# Side chains at a binder interface: the HycI peptidase

The surface covered by this binder is formed by two helical stretches of the target and the loops beside them. One stretch is largely polar, while the other mixes nonpolar side chains with charged ones. The target is the hydrogenase maturation peptidase HycI from a candidate division WOR-3 bacterium, and the starting design was a helical minibinder of 65 residues.

Target sequence: MQTRWLKILNKEINSTRQICILGVGNSQKGDDGVGPLIIKKLRFEINKKKFNDILLIDGGEAPENFSGEIRRFQPGLTIIIDACAGGRKPGTIYIVNPDKIQYDDISTHKLPLSMLVKFLEDTIPTKVIIIGIEPKNCNFQEAISQEVDKSIEKLISTIILLLSNWKKTIPQTPQRAP

Starting binder: GDWEDLRRFIERYERLKRGGKVHPDALDHLEYMLKRMERFIEKGEKRKVEKNKIIIEIFLKKLES

All structures and outcomes here were computed, and none was measured. Each candidate introduced mutations into the running best, initially the starting binder, and was compared with it.

## 1. p.His23Arg + p.Arg36Gln

This pair made a far poorer predicted binder. In a binder loop, Arg23 still lay against target Asn65 but lacked the histidine's hydrogen bond to its backbone. On helix 2, Arg36 had rested on target Met115 and Lys118, whereas Gln36 only grazed Lys118. Removing the like charge beside that lysine did not rescue the pair, and neither mutation could be blamed alone.

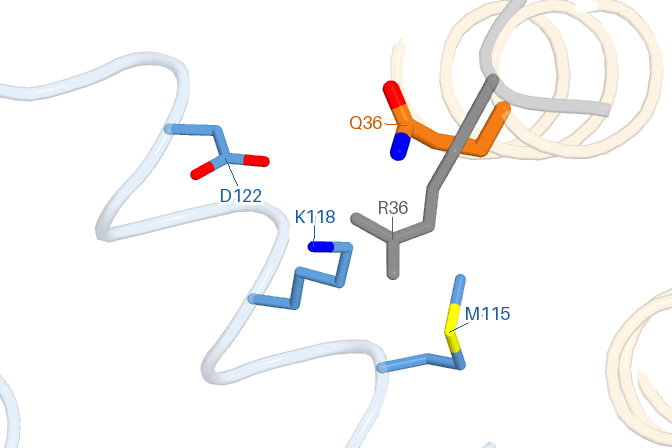
The p.Arg36Gln site with target Met115, Lys118 and Asp122, showing the old side chain in gray, the new in orange and target residues in blue. Dashes in these pictures mark polar contacts in a single prediction; the text follows the consensus of the predictions, so the two can differ.

## 2. p.Asp28Leu + p.His29Val

A better predicted binder resulted and became the running best. On helix 2, Leu28 brushed target Phe119, as aspartate had, and also Arg71. Val29 kept Phe119 but lost the histidine's contacts with target Met115 and Leu116. Binder Asp25 gained a backbone hydrogen bond to target Ser67, and binder Ala26 met Glu64. Nonpolar side chains plausibly suited this oily patch, though the credit could not be divided.

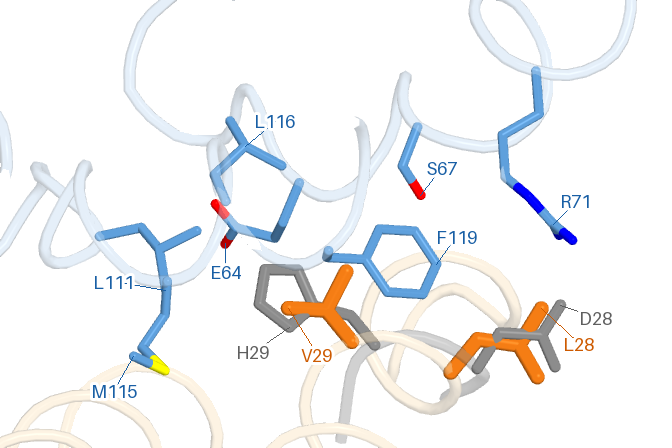
The p.Asp28Leu + p.His29Val sites with target residues including Arg71, Met115, Leu116 and Phe119.

## 3. p.Ile54Met

Predicted binding was about the same, and the running best stood. Ile54 on helix 3 had leaned on target Tyr103, while methionine found no lasting partner. That contact appeared dispensable.

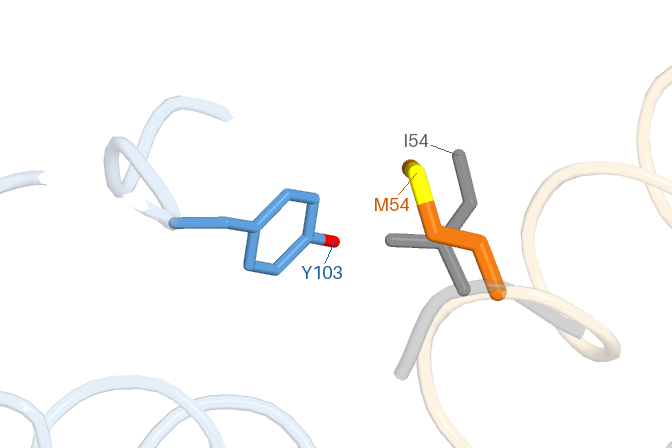
The p.Ile54Met site beside target Tyr103.

## 4. p.Tyr32Asn

The candidate was a poorer predicted binder. Tyr32 on helix 2 had covered target Lys118, Phe119 and Asp122 and hydrogen-bonded to Asp122. Asparagine kept that bond but no longer reached Lys118. Other contacts shifted too, with binder Ile55 leaving target Tyr103 and Pro112. The ring's broad surface probably supplied something that a hydrogen bond alone could not.

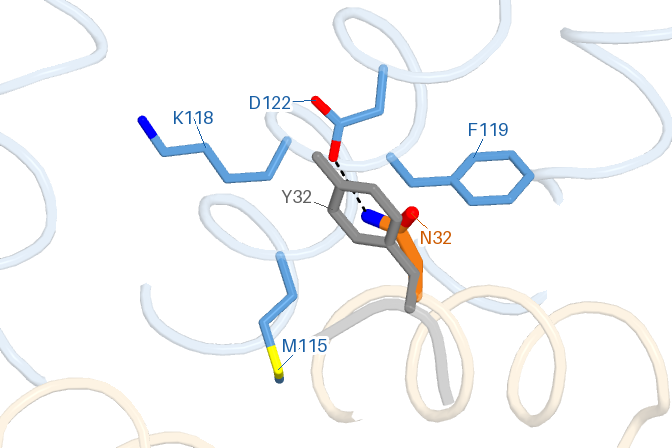
The p.Tyr32Asn site with target Met115, Lys118, Phe119 and Asp122.

## 5. p.Asp25Tyr

This mutation gave a far poorer predicted binder. Asp25 on helix 2 had nestled against target Asn65, bonding to the backbone of Gly68 and, through its own backbone, to Ser67. The tyrosine variant could not be placed reliably, so its contacts were unknown. A bulky ring may not have fitted so close to the target's main chain.

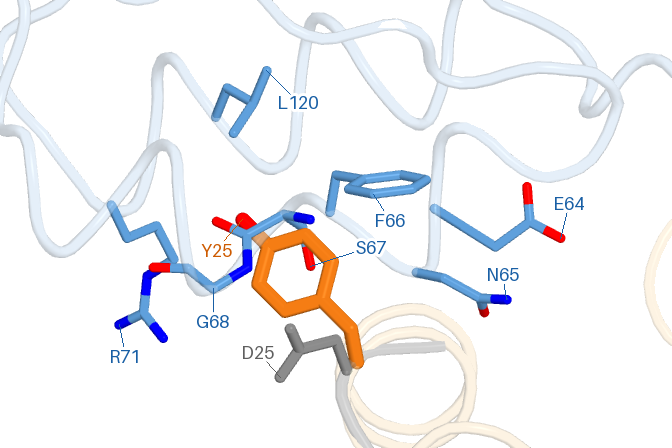
The p.Asp25Tyr variant laid onto the earlier design's pose, near target Asn65, Ser67 and Gly68.

## 6. p.Asn52Gln

Glutamine yielded a better predicted binder and was carried forward. Asn52 on helix 3 had made no persistent contact, and the longer amide just reached target Met115. Meanwhile, binder Ile54 and Ile55 left target Tyr103, and Ile55 also left Pro112. These contacts did not readily explain the gain.

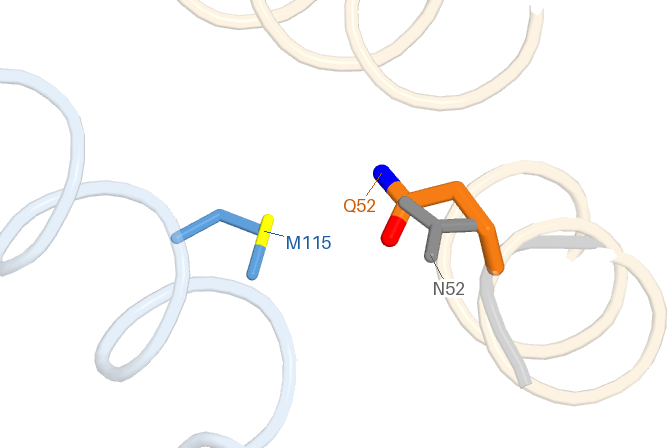
The p.Asn52Gln site beside target Met115, with the old binder laid onto the new pose.

## 7. p.Asp25Thr

With threonine, the design was a far poorer predicted binder. Thr25 hydrogen-bonded to the backbone of target Glu64 and Asn65, replacing the aspartate's bonds to Ser67 and Gly68. Its short, branched side chain apparently could not reproduce the original geometry.

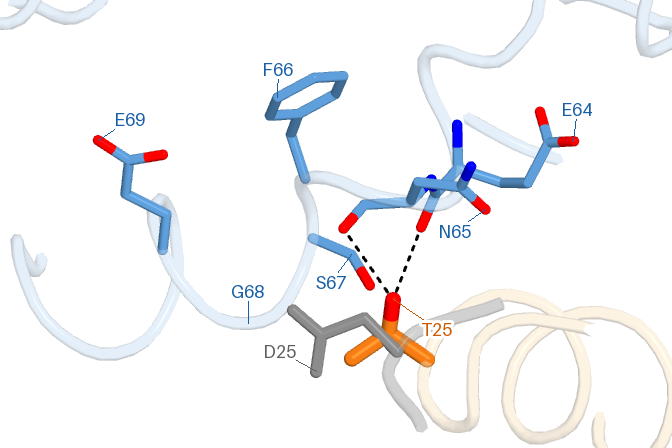
The p.Asp25Thr site with target Glu64, Asn65, Ser67 and Gly68.

## 8. p.Tyr32Arg

The outcome was a far poorer predicted binder. Arg32 retained only target Phe119, giving up the tyrosine's contacts and hydrogen bonds with Asp122 and Lys118, the latter through the target's backbone. A new salt bridge from binder Arg36 to Asp122 did not compensate. As with asparagine, losing the flat ring seemed costly.

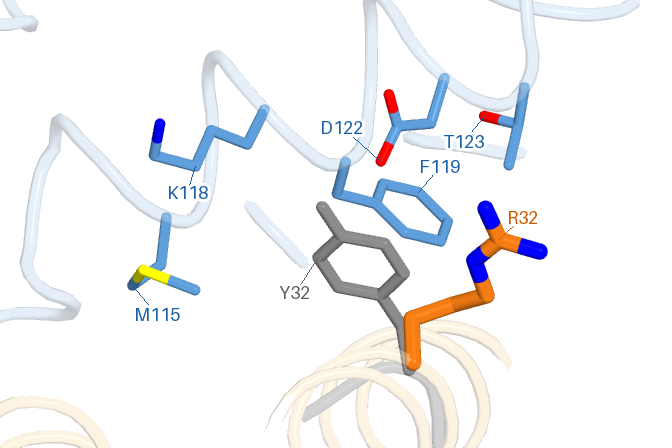
The p.Tyr32Arg site with target residues including Lys118, Phe119 and Asp122.

## 9. p.Trp3Arg

This candidate was a comparable predicted binder and was not kept. Neither side chain at this helix 1 position engaged the target consistently, which probably explained why so large a chemical change mattered so little.

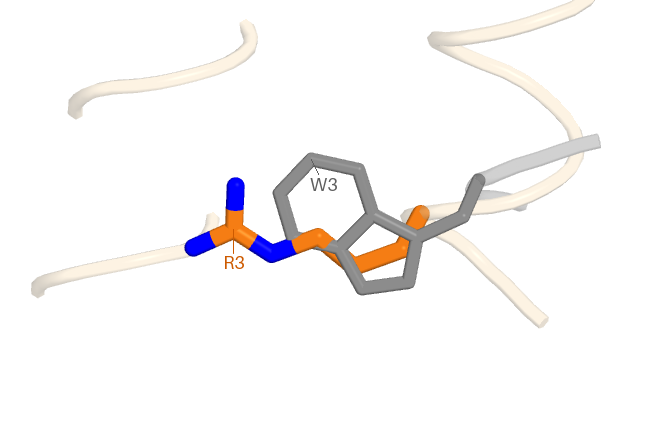
The p.Trp3Arg site, with no target residue close enough to be drawn.

## 10. p.Gln52Glu + p.Leu63Met

Together these produced a far poorer predicted binder. On helix 3, Glu52 skimmed target Met115 just as glutamine had, and Met63 lost the leucine's faint touch on target Glu64. Binder Ile55 regained target Pro112. A charge beside nonpolar Met115 may have been unfavorable, but the small contact changes left the cause unresolved.

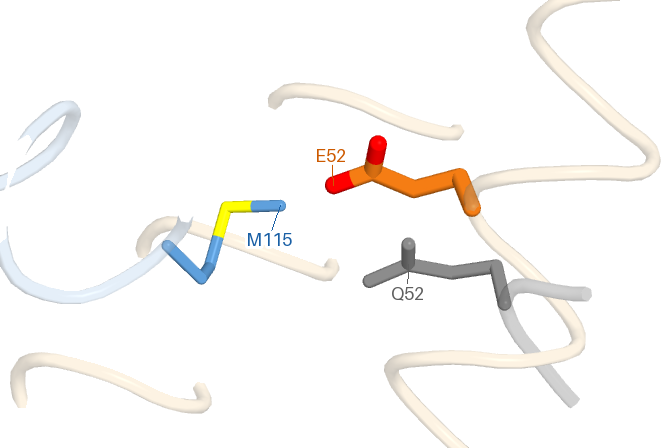
The p.Gln52Glu site beside target Met115.

## 11. p.Met33Leu

Leucine made the design a poorer predicted binder. Both side chains at this helix 2 position rested on target Met115, while contact with target Leu111 passed from binder Ile58 to Phe59. Flexible, unbranched methionine perhaps fitted more closely, although the contacts did not establish this.

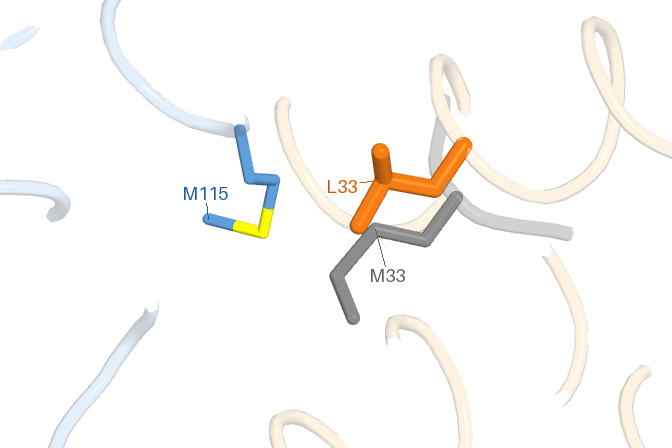
The p.Met33Leu site beside target Met115.

## 12. p.Asp25Glu

A poorer predicted binder emerged. Glu25 preserved the charge, the contact with target Asn65 and the bond to the Gly68 backbone. It also lay against Gly68 and hydrogen-bonded to Ser67, though the bond from the binder's own backbone was gone. The extra methylene probably disturbed the spacing, so charge alone was insufficient.

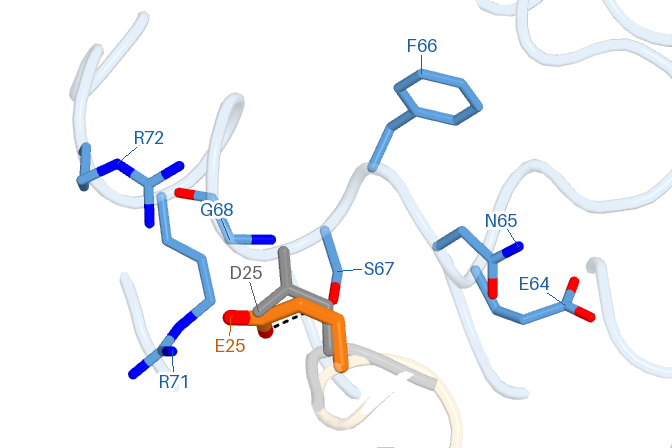
The p.Asp25Glu site with target residues including Asn65, Ser67 and Gly68.

## 13. p.Asp25Gln

The glutamine variant was a poorer predicted binder. Gln25 met target Asn65, Ser67 and Gly68 as glutamate had, while binder Ala26 left target Glu64 and Ile58 left Leu111. Charged or neutral, the longer side chain fell behind aspartate, suggesting that length mattered.

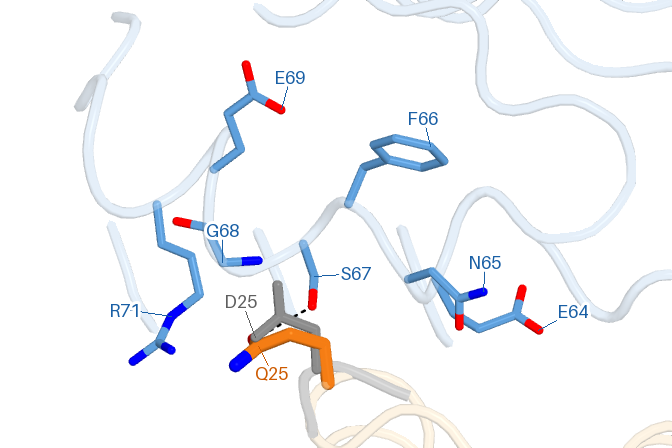
The p.Asp25Gln site with target Glu64, Asn65, Ser67 and Gly68.

## 14. p.Val29Leu

Here the result was a better predicted binder, which took over as the running best. Valine had reached only target Phe119, but leucine spanned Leu111, Met115 and Phe119. Binder Leu28 also settled onto Phe119, and Ile58 onto target Tyr103. Fuller coverage of the hydrophobic patch apparently outweighed losing the binder's Asp25 bond to Ser67 and its Ala26 contact with Glu64.

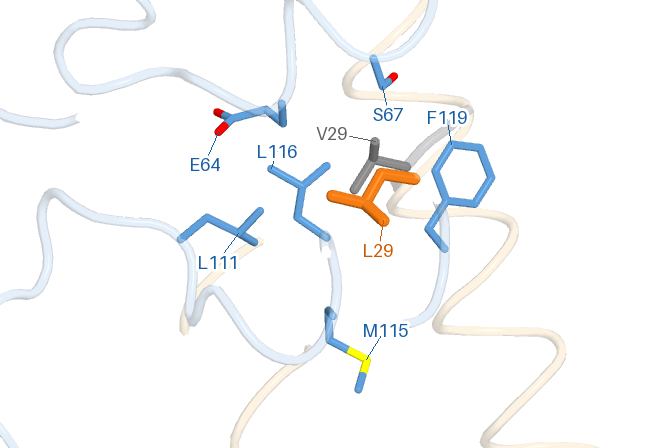
The p.Val29Leu site with target Leu111, Met115, Leu116 and Phe119.

## 15. p.Phe59Ile

Isoleucine left a far poorer predicted binder. Phe59 on helix 3 had bridged target Glu64 and Leu111, whereas Ile59 held only Leu111. Binder Leu29 picked up Glu64, but Arg36 left target Met115 and Ile58 left Tyr103. The site seemed to need the ring's reach as well as its hydrophobicity.

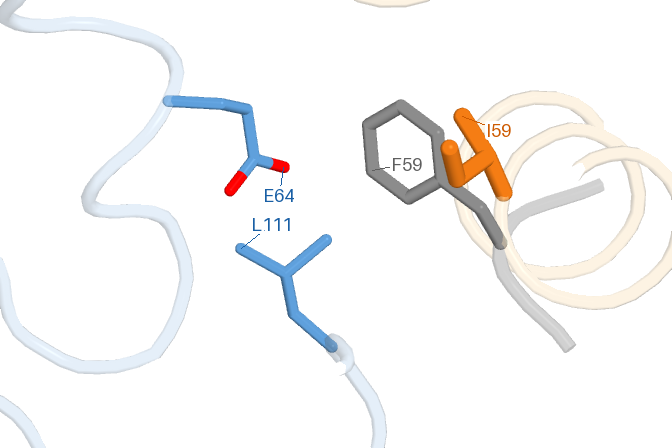
The p.Phe59Ile site with target Glu64 and Leu111.

## 16. p.Leu29Val + p.Tyr32Asn

The combination was a far poorer predicted binder. Val29 touched target Glu64, Met115, Leu116 and Phe119 but lost Leu111. Asn32 kept Phe119 and the Asp122 bond but lost Lys118. Binder Arg36 traded target Met115 for a salt bridge with Asp122. Each smaller residue had fared worse in an earlier single comparison, so both probably contributed.

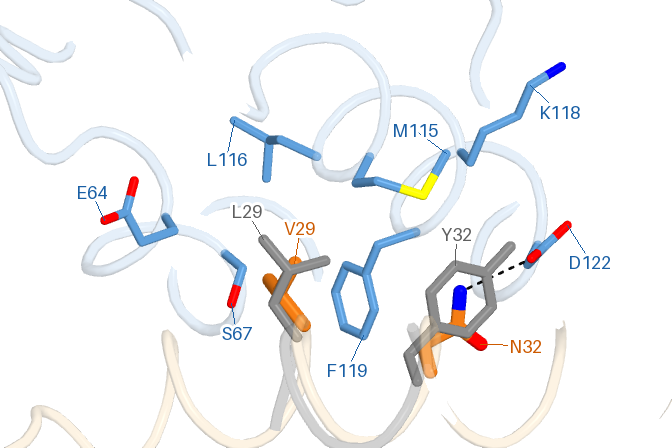
The p.Leu29Val + p.Tyr32Asn sites with target Met115, Lys118, Phe119 and Asp122.

## 17. p.Ile55Pro

As a predicted binder, this candidate was neither clearly better nor poorer, and the running best remained. Proline preserved the isoleucine's contacts with target Pro112 and Met115, although binder Arg36 left Lys118 and Ile58 left Tyr103. Its nonpolar ring apparently sufficed, despite proline's tendency to disrupt helices.

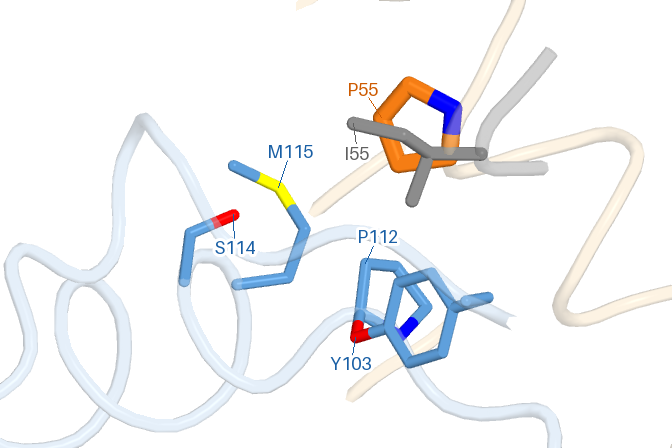
The p.Ile55Pro site with target Tyr103, Pro112, Ser114 and Met115.

## 18. p.Tyr32Trp

Tryptophan gave a similar predicted binder, so tyrosine stayed. Trp32 covered target Lys118, Phe119 and Asp122 and bonded to Asp122, lacking only the bond to the Lys118 backbone. This supported the inference that the site favored an aromatic ring with a hydrogen bond donor.

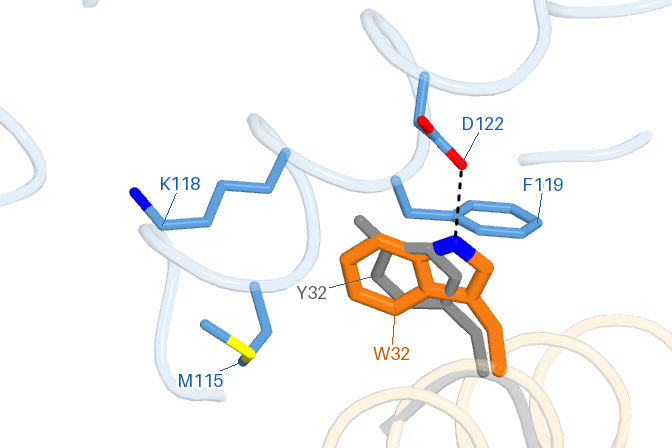
The p.Tyr32Trp site with target Met115, Lys118, Phe119 and Asp122.

## What the target wanted from a binder

The overall best was candidate 14, carrying p.Asp28Leu + p.His29Leu + p.Asn52Gln. It was a far better predicted binder than the start, with a confidently modelled interface.

Final binder: GDWEDLRRFIERYERLKRGGKVHPDALLLLEYMLKRMERFIEKGEKRKVEKQKIIIEIFLKKLES

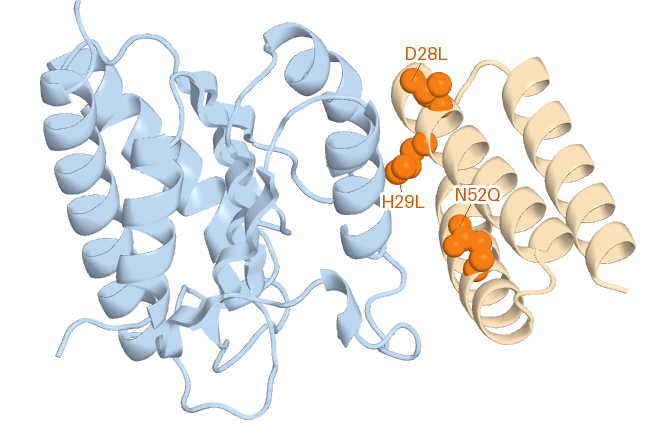
The whole final complex, with the target in pale blue, the binder in pale orange and side chains differing from the start as orange spheres.

The predictions favored nonpolar coverage of target Leu111, Met115 and Phe119. Binder Leu29 spanned this patch, supported by Leu28, Met33 and Ile55. On either side, they favored aromatic rings: tyrosine or tryptophan at binder position 32 against target Lys118, Phe119 and Asp122, and phenylalanine at 59 across target Glu64 and Leu111.

At the polar edge, binder Asp25, bonded to the target Gly68 backbone, outperformed every replacement tried. Binder Lys62 formed a salt bridge with target Glu64, though it was never varied. Glutamine was preferred to asparagine at binder position 52, for unclear reasons.

The predictions disfavored longer, bulkier or branched residues at binder position 25, loss of the rings at 32 or 59, and smaller valine at 29 or leucine at 33. Changes at 23 and 36, and at 52 and 63, were harmful as pairs, so they warranted caution without identifying an individual culprit.